The target is an endonuclease from a bacterium of the Terrabacteria group, or possibly one domain of it. The site of interest lies along its C-terminal helix and tail, together with an earlier helix and loop.

Target sequence: MTQLKEGDFFLPYNKNLVERAREMRKNPTPAEGKLWNLLKGTRPFGRDGIRVWRQRPIDHFIVDFYIPQLNLVIEVDGDSHFSPDGQAYDQERSRIIEGYDLTVVRFTNHEVLHNLDEVWERICEFLPF

Starting minibinder, 63 residues: DEEVFQEFKRKFTKNLDAFKELLEKRGEEALREFIIRKAKKIAPKASEKVLQRLVDLILSLIQ

Predicted structure:
Amino acid sequence: MTQLKEGDFFLPYNKNLVERAREMRKNPTPAEGKLWNLLKGTRPFGRDGIRVWRQRPIDHFIVDFYIPQLNLVIEVDGDSHFSPDGQAYDQERSRIIEGYDLTVVRFTNHEVLHNLDEVWERICEFLPF
Amino acid sequence: DEEVFQEFKRKFTKNLDAFKELLEKRGEEALREFIIRKAKKIAPKASEKVLQRLVDLILSLIQ
Repeated sequence: MTQLKEGDFFLPYNKNLVERAREMRKNPTPAEGKLWNLLKGTRPFGRDGIRVWRQRPIDHFIVDFYIPQLNLVIEVDGDSHFSPDGQAYDQERSRIIEGYDLTVVRFTNHEVLHNLDEVWERICEFLPF
Repeated sequence: DEEVFQEFKRKFTKNLDAFKELLEKRGEEALREFIIRKAKKIAPKASEKVLQRLVDLILSLIQ
């Protein structure tokens, strides 16, 4: 099996995706910011733990969060607005990403802003056992 | 039963940071339920005795 470790080898790539991702990192939504703060510093995640990338280009999409050790993509509602395809069908986006042997988990803005501990627990269900 | 327990020990001690966090966030009962649920996914026929040994081990390592 040819493993898609980083996605860069098989992704359509252009400067606009990279620059748009960079701009999105500078201006997170409140929910994106809150989830990022959790994932950069709350066990078992973070720089010294399970690394998380934010606003990562994969294929022709920019995903909100990507956790390579778990083969996991995390999407927060409203971030589909950053897709160049007009963001009509979350199912199609998920299907394409899942074709790279990645799992997509979606949270609403409300879940992240008001039920963050439950979001953490759901992400932890993907730990390898 | 001993072989199953040793496999549980090997796999579950890799996640002590997550178990510590779950204990602090939701308490011991939630942690016990999480460990048992995960262990049953790996070995559905594991005895209750083996499951309790695993839970006791994890609690001893993170407290």

On the target, the helical part of the site comprises Leu38, Leu116, Trp120 and Cys124, along with the acidic Asp117, Glu118, Glu121 and Glu125. The loop supplies Thr42, Arg43 and Pro44, and the tail Leu127, Pro128 and Phe129. All structures and effects on binding described here are computed, not measured. Each mutant is made from, and compared with, the working design, meaning the best so far. At first that is the starting sequence, which cannot be placed on the target with confidence.

Phe12Trp/Arg26Lys, a pair of replacements in the binder's first helix, is predicted to impair binding. One enlarges an aromatic ring and the other exchanges one positive side chain for another. Neither parent nor mutant docks reliably, so there are no contacts to explain the result, and the starting sequence stays.

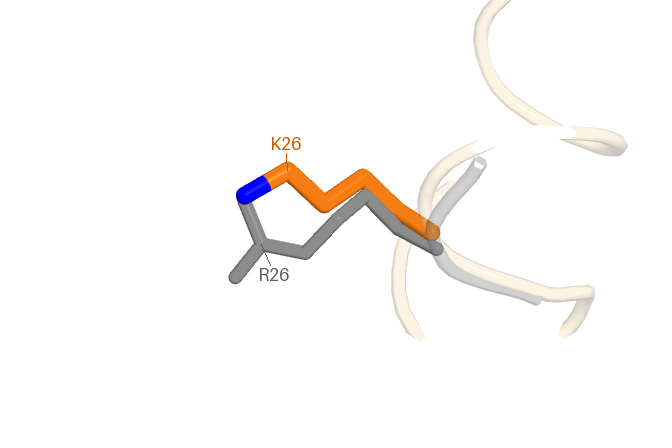
Arg26Lys, with the old binder laid onto the new pose, the old side chain gray and the new one orange; target residues, blue in close-ups, are too distant to be drawn here. Throughout, dashed lines are the polar contacts of just the one model drawn; the text counts only contacts that most of the models share.

Lys25Arg/Lys38Met is expected to enhance affinity greatly. The binder now takes up a well-defined position. In its first helix, Arg25 forms a salt bridge with target Asp117 and lies against Trp120, a pairing that suits a flat, charged guanidinium group. In its second helix, Met38 rests on target Glu125 and Phe129, offering the aromatic ring a nonpolar neighbor in place of lysine. Either replacement or both could be responsible, and both enter the working design.

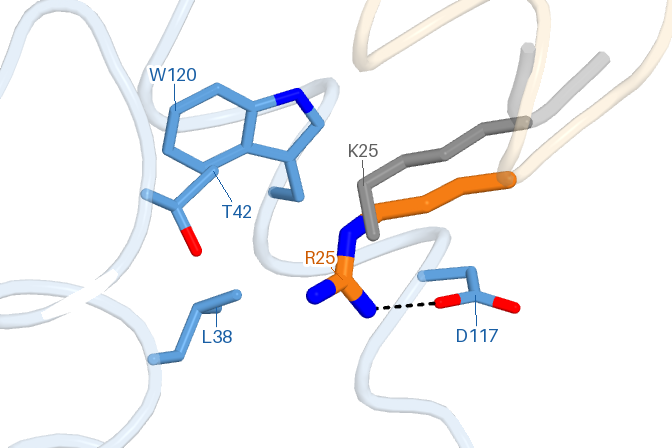
Lys25Arg, with target Leu38, Thr42, Asp117 and Trp120.

With Ile42Val, in the second helix, computed binding goes up. Valine touches target Phe129 just as isoleucine does, and binder Phe34 now reaches that ring too. Removing one carbon may leave room for the two aromatic side chains to meet. Val42 is carried forward.

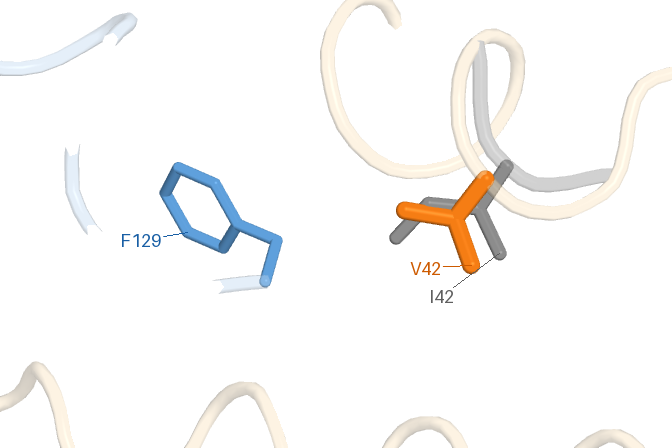
Ile42Val beside target Phe129.

Next door, Lys41Ile is predicted to impair binding severely. The lysine only grazes target Glu125, yet the mutant has no dependable placement. So slight a contact hardly explains the loss, though a positive charge near this acidic helix may matter even without close packing. Lys41 stays.

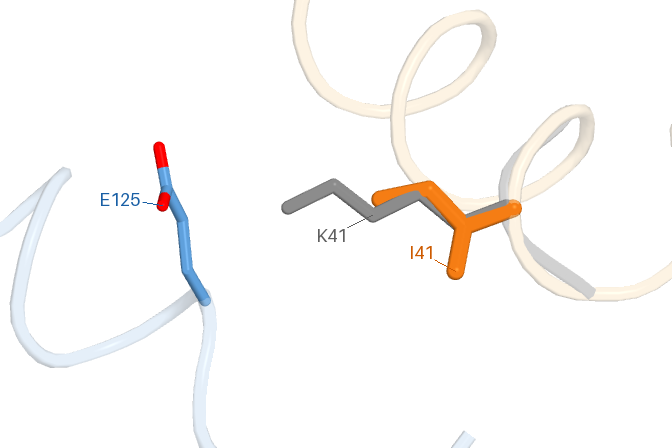
Lys41Ile near target Glu125, with the mutant laid onto the earlier design's pose.

Computed binding drops sharply for Glu21Ile/Phe34Tyr. In the working design, Glu21 of the first helix leans on target Thr42 and Trp120, while Phe34 of the second sits among target Glu121, Cys124, Glu125 and Phe129. The mutant cannot be docked with confidence. A tyrosine hydroxyl may be hard to accommodate in such close quarters, but the loss of the glutamate could matter as much. Neither replacement is kept.

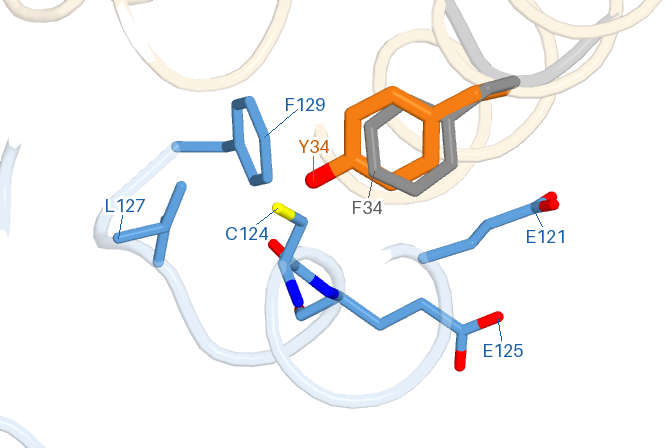
Phe34Tyr, superposed on the earlier pose, with target Glu121, Cys124, Glu125, Leu127 and Phe129.

Ala30Arg, in the second helix, is predicted to improve binding. Alanine makes no lasting contact, whereas arginine reaches target Glu118 and Glu121, forming salt bridges with both and lying along the latter. Two more bridges appear, from binder Arg26 to target Glu118 and from binder Lys41 to target Glu125. A long, positive side chain seems well matched to this acidic stretch, and Arg30 joins the working design.

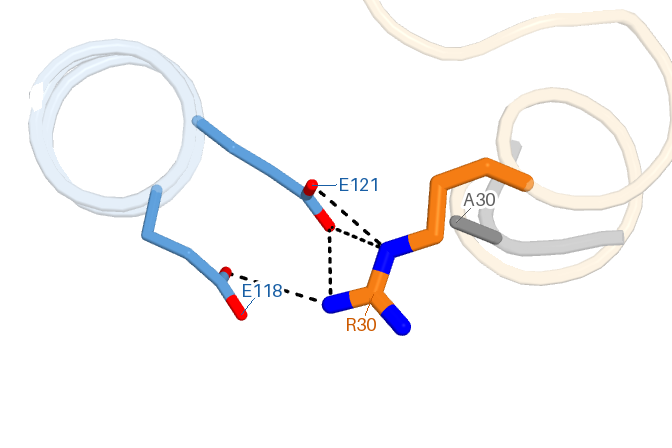
Ala30Arg, with target Glu118 and Glu121.

The first-helix pair Lys20Asp/Glu21Leu is expected to reduce affinity. Binder Glu21 at this stage contacts target Thr42, Arg43 and Trp120, with a salt bridge to the arginine; leucine keeps only the tryptophan. Asp20 also gives up the lysine's faint contact with target Arg43. Farther away, binder Asn15 leaves target Phe129, and binder Arg26 and Arg30 lose their bridges to target Glu118. A looser hold on the loop is a plausible cause, although the two replacements cannot be separated. Both are set aside.

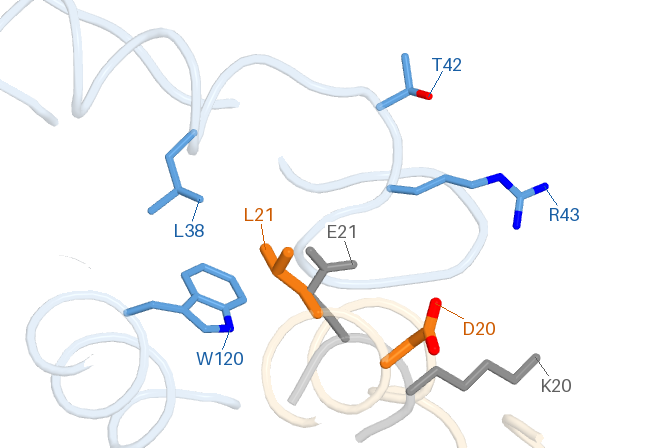
Glu21Leu and Lys20Asp, with target Leu38, Thr42, Arg43 and Trp120.

Arg25Val sends computed binding steeply down. Valine still touches target Asp117, but it cannot form the salt bridge and no longer reaches Trp120. The bridges from binder Arg26 and Arg30 to target Glu118 disappear as well. This single replacement suggests that the length and charge of Arg25 help seat the whole neighborhood, and the arginine remains.

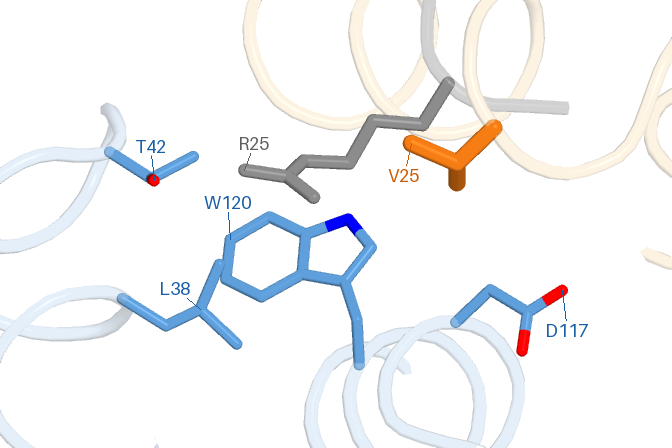
Arg25Val among target Leu38, Thr42, Asp117 and Trp120.

For Phe19His/Phe34Val, the prediction is a large loss of affinity. Both original rings, one from each of the first two helices, touch target Phe129, and binder Phe34 also covers part of the target's C-terminal helix. Histidine is more polar and valine much smaller, so together they probably undo this nonpolar cluster. No reliable complex emerges, and the working design is unchanged.

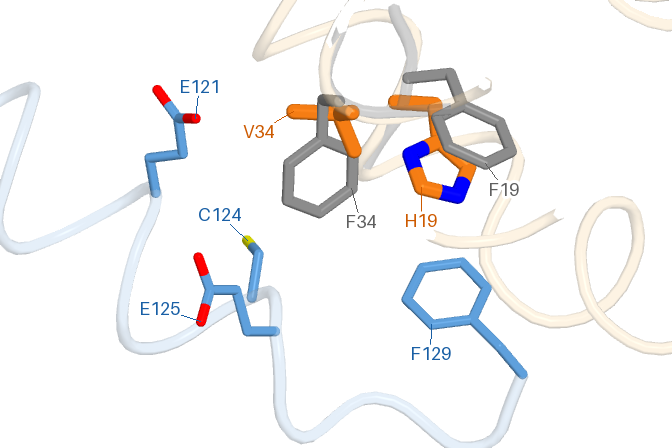
Phe34Val and Phe19His, laid onto the earlier pose, with target Glu121, Cys124, Glu125 and Phe129.

Leu22Ala/Phe34Ile is expected to reduce affinity greatly. Leu22, in the first helix, normally lies against target Trp120 and Glu121, and alanine removes most of that side chain. Isoleucine keeps binder position 34 hydrophobic but lacks the broad face of a ring. The mutant's position on the target becomes uncertain, perhaps through poorer packing at either place, and it is dropped.

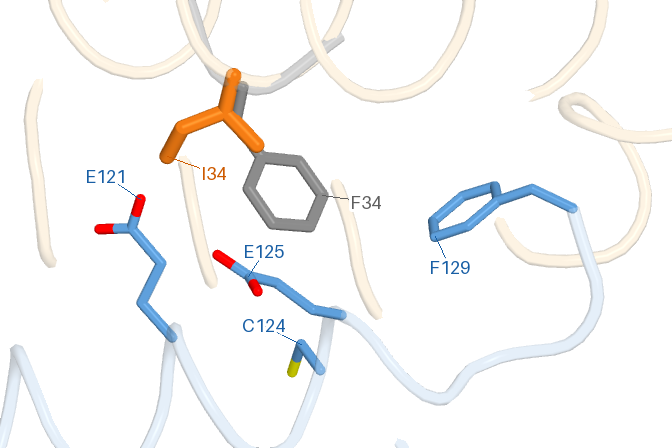
Phe34Ile, overlaid on the earlier pose, beside target Glu121, Cys124, Glu125 and Phe129.

On its own, Leu22Lys is predicted to impair binding severely. Without the leucine against target Trp120 and Glu121, the binder again finds no convincing placement. One might expect lysine to pair with the glutamate, but this position appears to need nonpolar packing, and burying a charged amine is costly. Leu22 is retained.

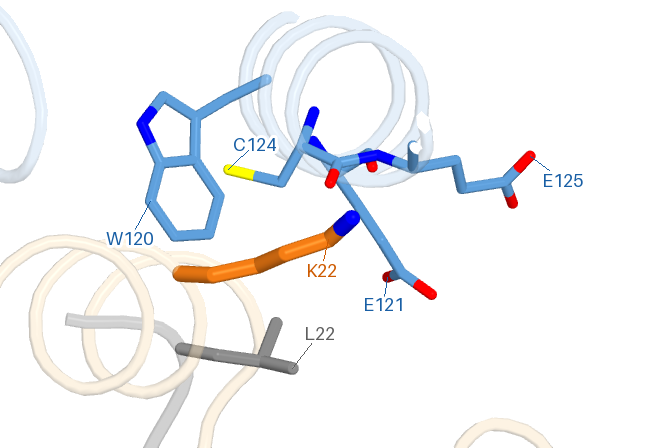
Leu22Lys, laid onto the earlier pose, with target Trp120, Glu121, Cys124 and Glu125.

Computed binding rises with Lys11Arg/Phe19Leu, both in the first helix. Each position touches target Phe129 before and after, and Arg11 adds a hydrogen bond to that residue's backbone, at the very end of the chain. The gain comes despite the loss of two salt bridges, binder Arg30 to target Glu118 and binder Lys41 to target Glu125. The new hydrogen bond, an easier fit for leucine, or both may outweigh them. The pair is carried forward.

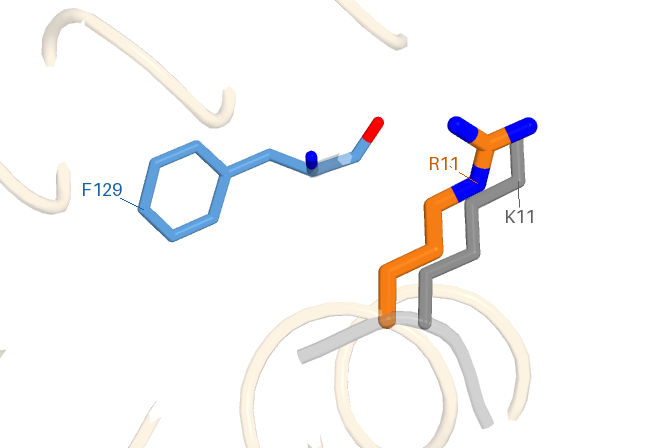
Lys11Arg next to target Phe129.

Ala18Leu, also in the first helix, is expected to reduce affinity. Alanine touches only target Pro44, while leucine adds Trp120, Leu127 and Phe129. Binder Lys41 gains a hydrogen bond to the backbone of target Glu125, but binder Glu21 comes away from target Thr42. The added contacts do not explain a decline; possibly the larger side chain nudges the helix out of its preferred position. Ala18 stays.

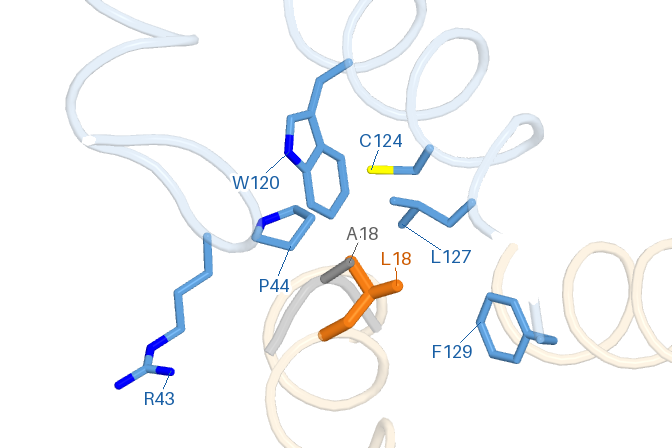
Ala18Leu, with target Arg43, Pro44, Trp120, Cys124, Leu127 and Phe129.

With Ala18Val, computed binding also goes down. Valine reaches target Pro44, Trp120 and Leu127, and the same backbone hydrogen bond from binder Lys41 appears. This time binder Glu21 keeps its contact with target Thr42, so that loss cannot account for both results. The simpler inference is that the space best fits a methyl group, and the working design keeps alanine.

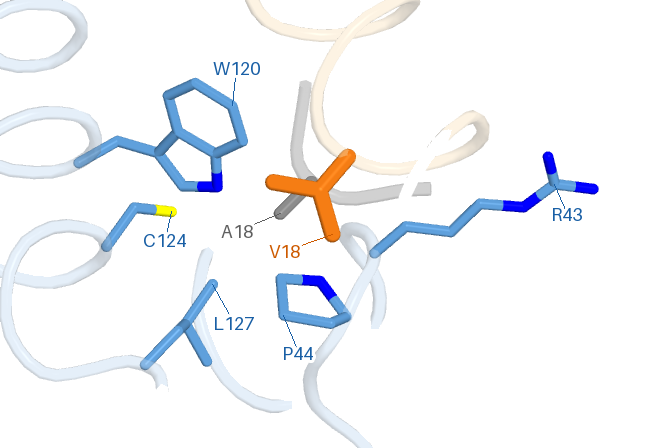
Ala18Val, with target Arg43, Pro44, Trp120, Cys124 and Leu127.

Leu22Val/Met38Trp is predicted to weaken binding greatly. Valine shortens the side chain that meets target Trp120 and Glu121, and is less comfortable in a helix. Tryptophan puts a rigid double ring where flexible methionine fits against target Glu125 and Phe129. Either could explain why the mutant has no well-defined binding mode, and neither is adopted.

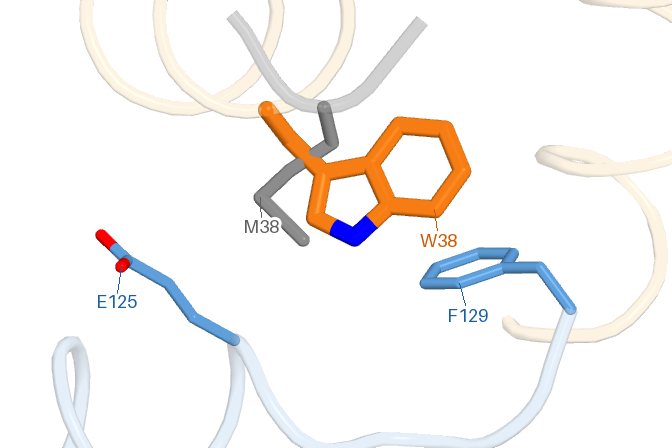
Met38Trp, with target Glu125 and Phe129.

Leu19Met/Arg25Met lowers the expected affinity. Met19 only brushes target Phe129, against which leucine packs properly. Met25 lies on target Leu116, Asp117 and Trp120 but cannot make the salt bridge, and binder Arg26 pairs with target Asp117 instead. That substitute apparently does not make up for the missing charge, the looser packing at position 19, or both. The working design stands.

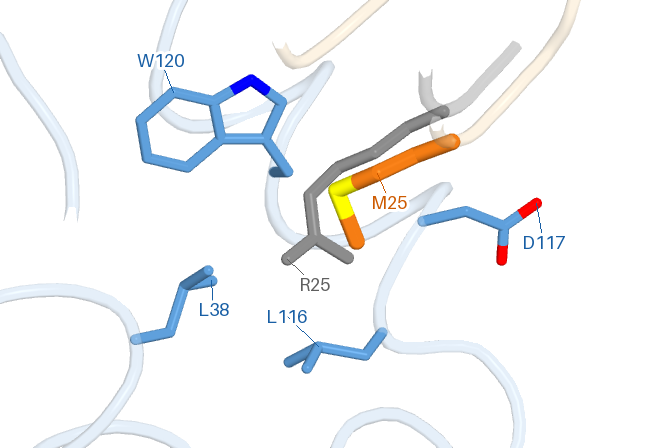
Arg25Met among target Leu38, Leu116, Asp117 and Trp120.

In the second helix, Phe34Leu/Lys41Arg brings a large fall in computed binding. Leucine holds on to target Cys124 and Phe129 but loses the ring's contacts with Glu121 and Glu125. Binder Arg41 turns a glancing contact with target Glu125 into a salt bridge, and the backbone of binder Ala18 gains a hydrogen bond to target Trp120. Since those additions look favorable, the missing ring is the likelier cause, though it is not tested alone. The mutant is discarded.

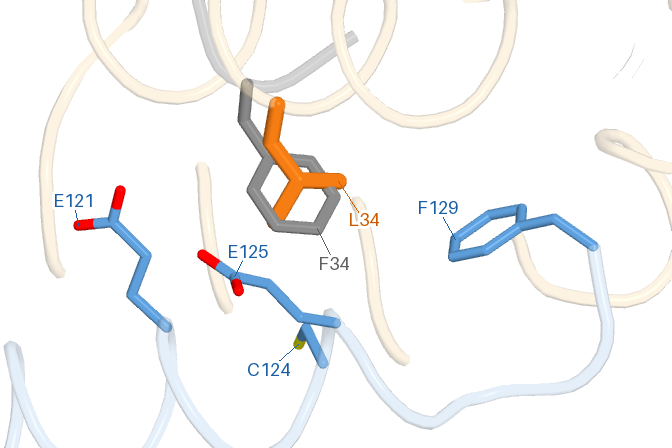
Phe34Leu, with target Glu121, Cys124, Glu125 and Phe129.

Asn15Tyr/Met38Gln leaves predicted binding about the same. In the first helix, Asn15 touches only target Phe129, whereas tyrosine also spreads over Pro44, Leu127 and Pro128. Binder Gln38 keeps target Phe129 but loses Glu125, and the hydrogen bond from the binder's Ala18 backbone to target Trp120 appears again. A gain and a loss may cancel, or neither replacement may matter much. Asn15 and Met38 remain.

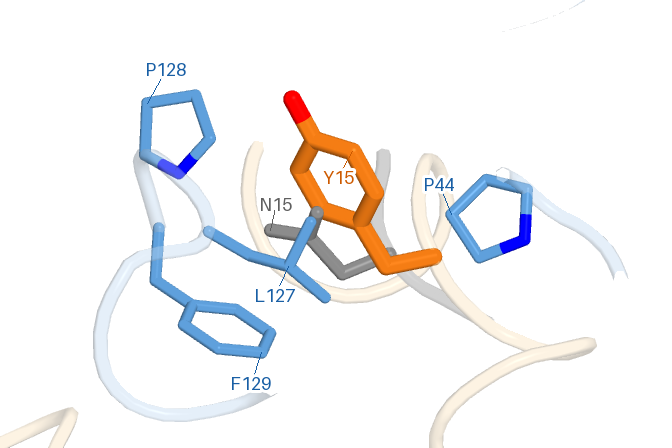
Asn15Tyr, with target Pro44, Leu127, Pro128 and Phe129.

Asn15Val is expected to reduce affinity sharply. Valine still touches target Phe129, but binder Leu19 loses its contact with that ring, and binder Arg26 comes off target Glu118. Effects this far along the helix suggest that a side chain branched close to the backbone shifts how the helix sits. The replacement is not kept.

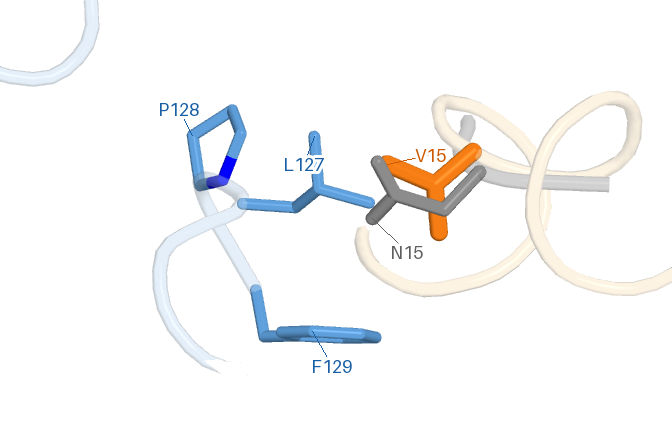
Asn15Val beside target Leu127, Pro128 and Phe129.

The best design of the series is therefore Lys11Arg/Phe19Leu/Lys25Arg/Ala30Arg/Lys38Met/Ile42Val. It has a confidently modelled interface and is predicted to bind far better than the start.

Final sequence: DEEVFQEFKRRFTKNLDALKELLERRGEERLREFIIRMAKKVAPKASEKVLQRLVDLILSLIQ

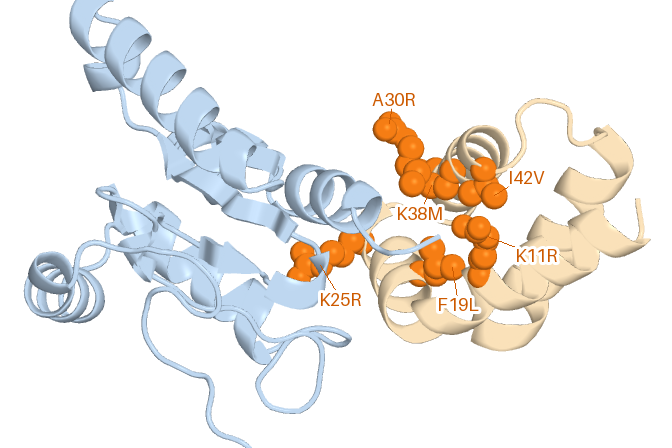
The whole final complex, with the target pale blue, the binder pale orange and the side chains that differ from the start as orange spheres.

The predictions favor a binder that surrounds target Phe129 with mostly nonpolar side chains and meets the acidic helix with arginines. Around that ring the binder places Phe12, Asn15, Leu19, Phe34 and Met38, while Arg11 hydrogen-bonds to the target's terminal backbone. Valine is preferred to isoleucine at binder position 42. Against target Trp120, the favored binder residues are Glu21, a nonpolar Leu22 and Arg25, which also pairs with target Asp117. In the final model, binder Arg26 bridges to target Glu121, binder Arg37 to target Glu121 and Glu125, and binder Asp17 to target Arg43, although positions 17 and 37 are never varied. Arginine is also favored over alanine at binder position 30, even though its salt bridges do not persist in that model.

The predictions argue against enlarging binder Ala18, putting lysine at 22, or placing valine at 15 or 25 or isoleucine at 41. Every mutant lacking Phe34 is computed to bind far worse, though each carries a second replacement. Extra contacts alone do not ensure better predicted binding: this surface appears to want nonpolar side chains of closely matched size at the center, with complementary charges around them.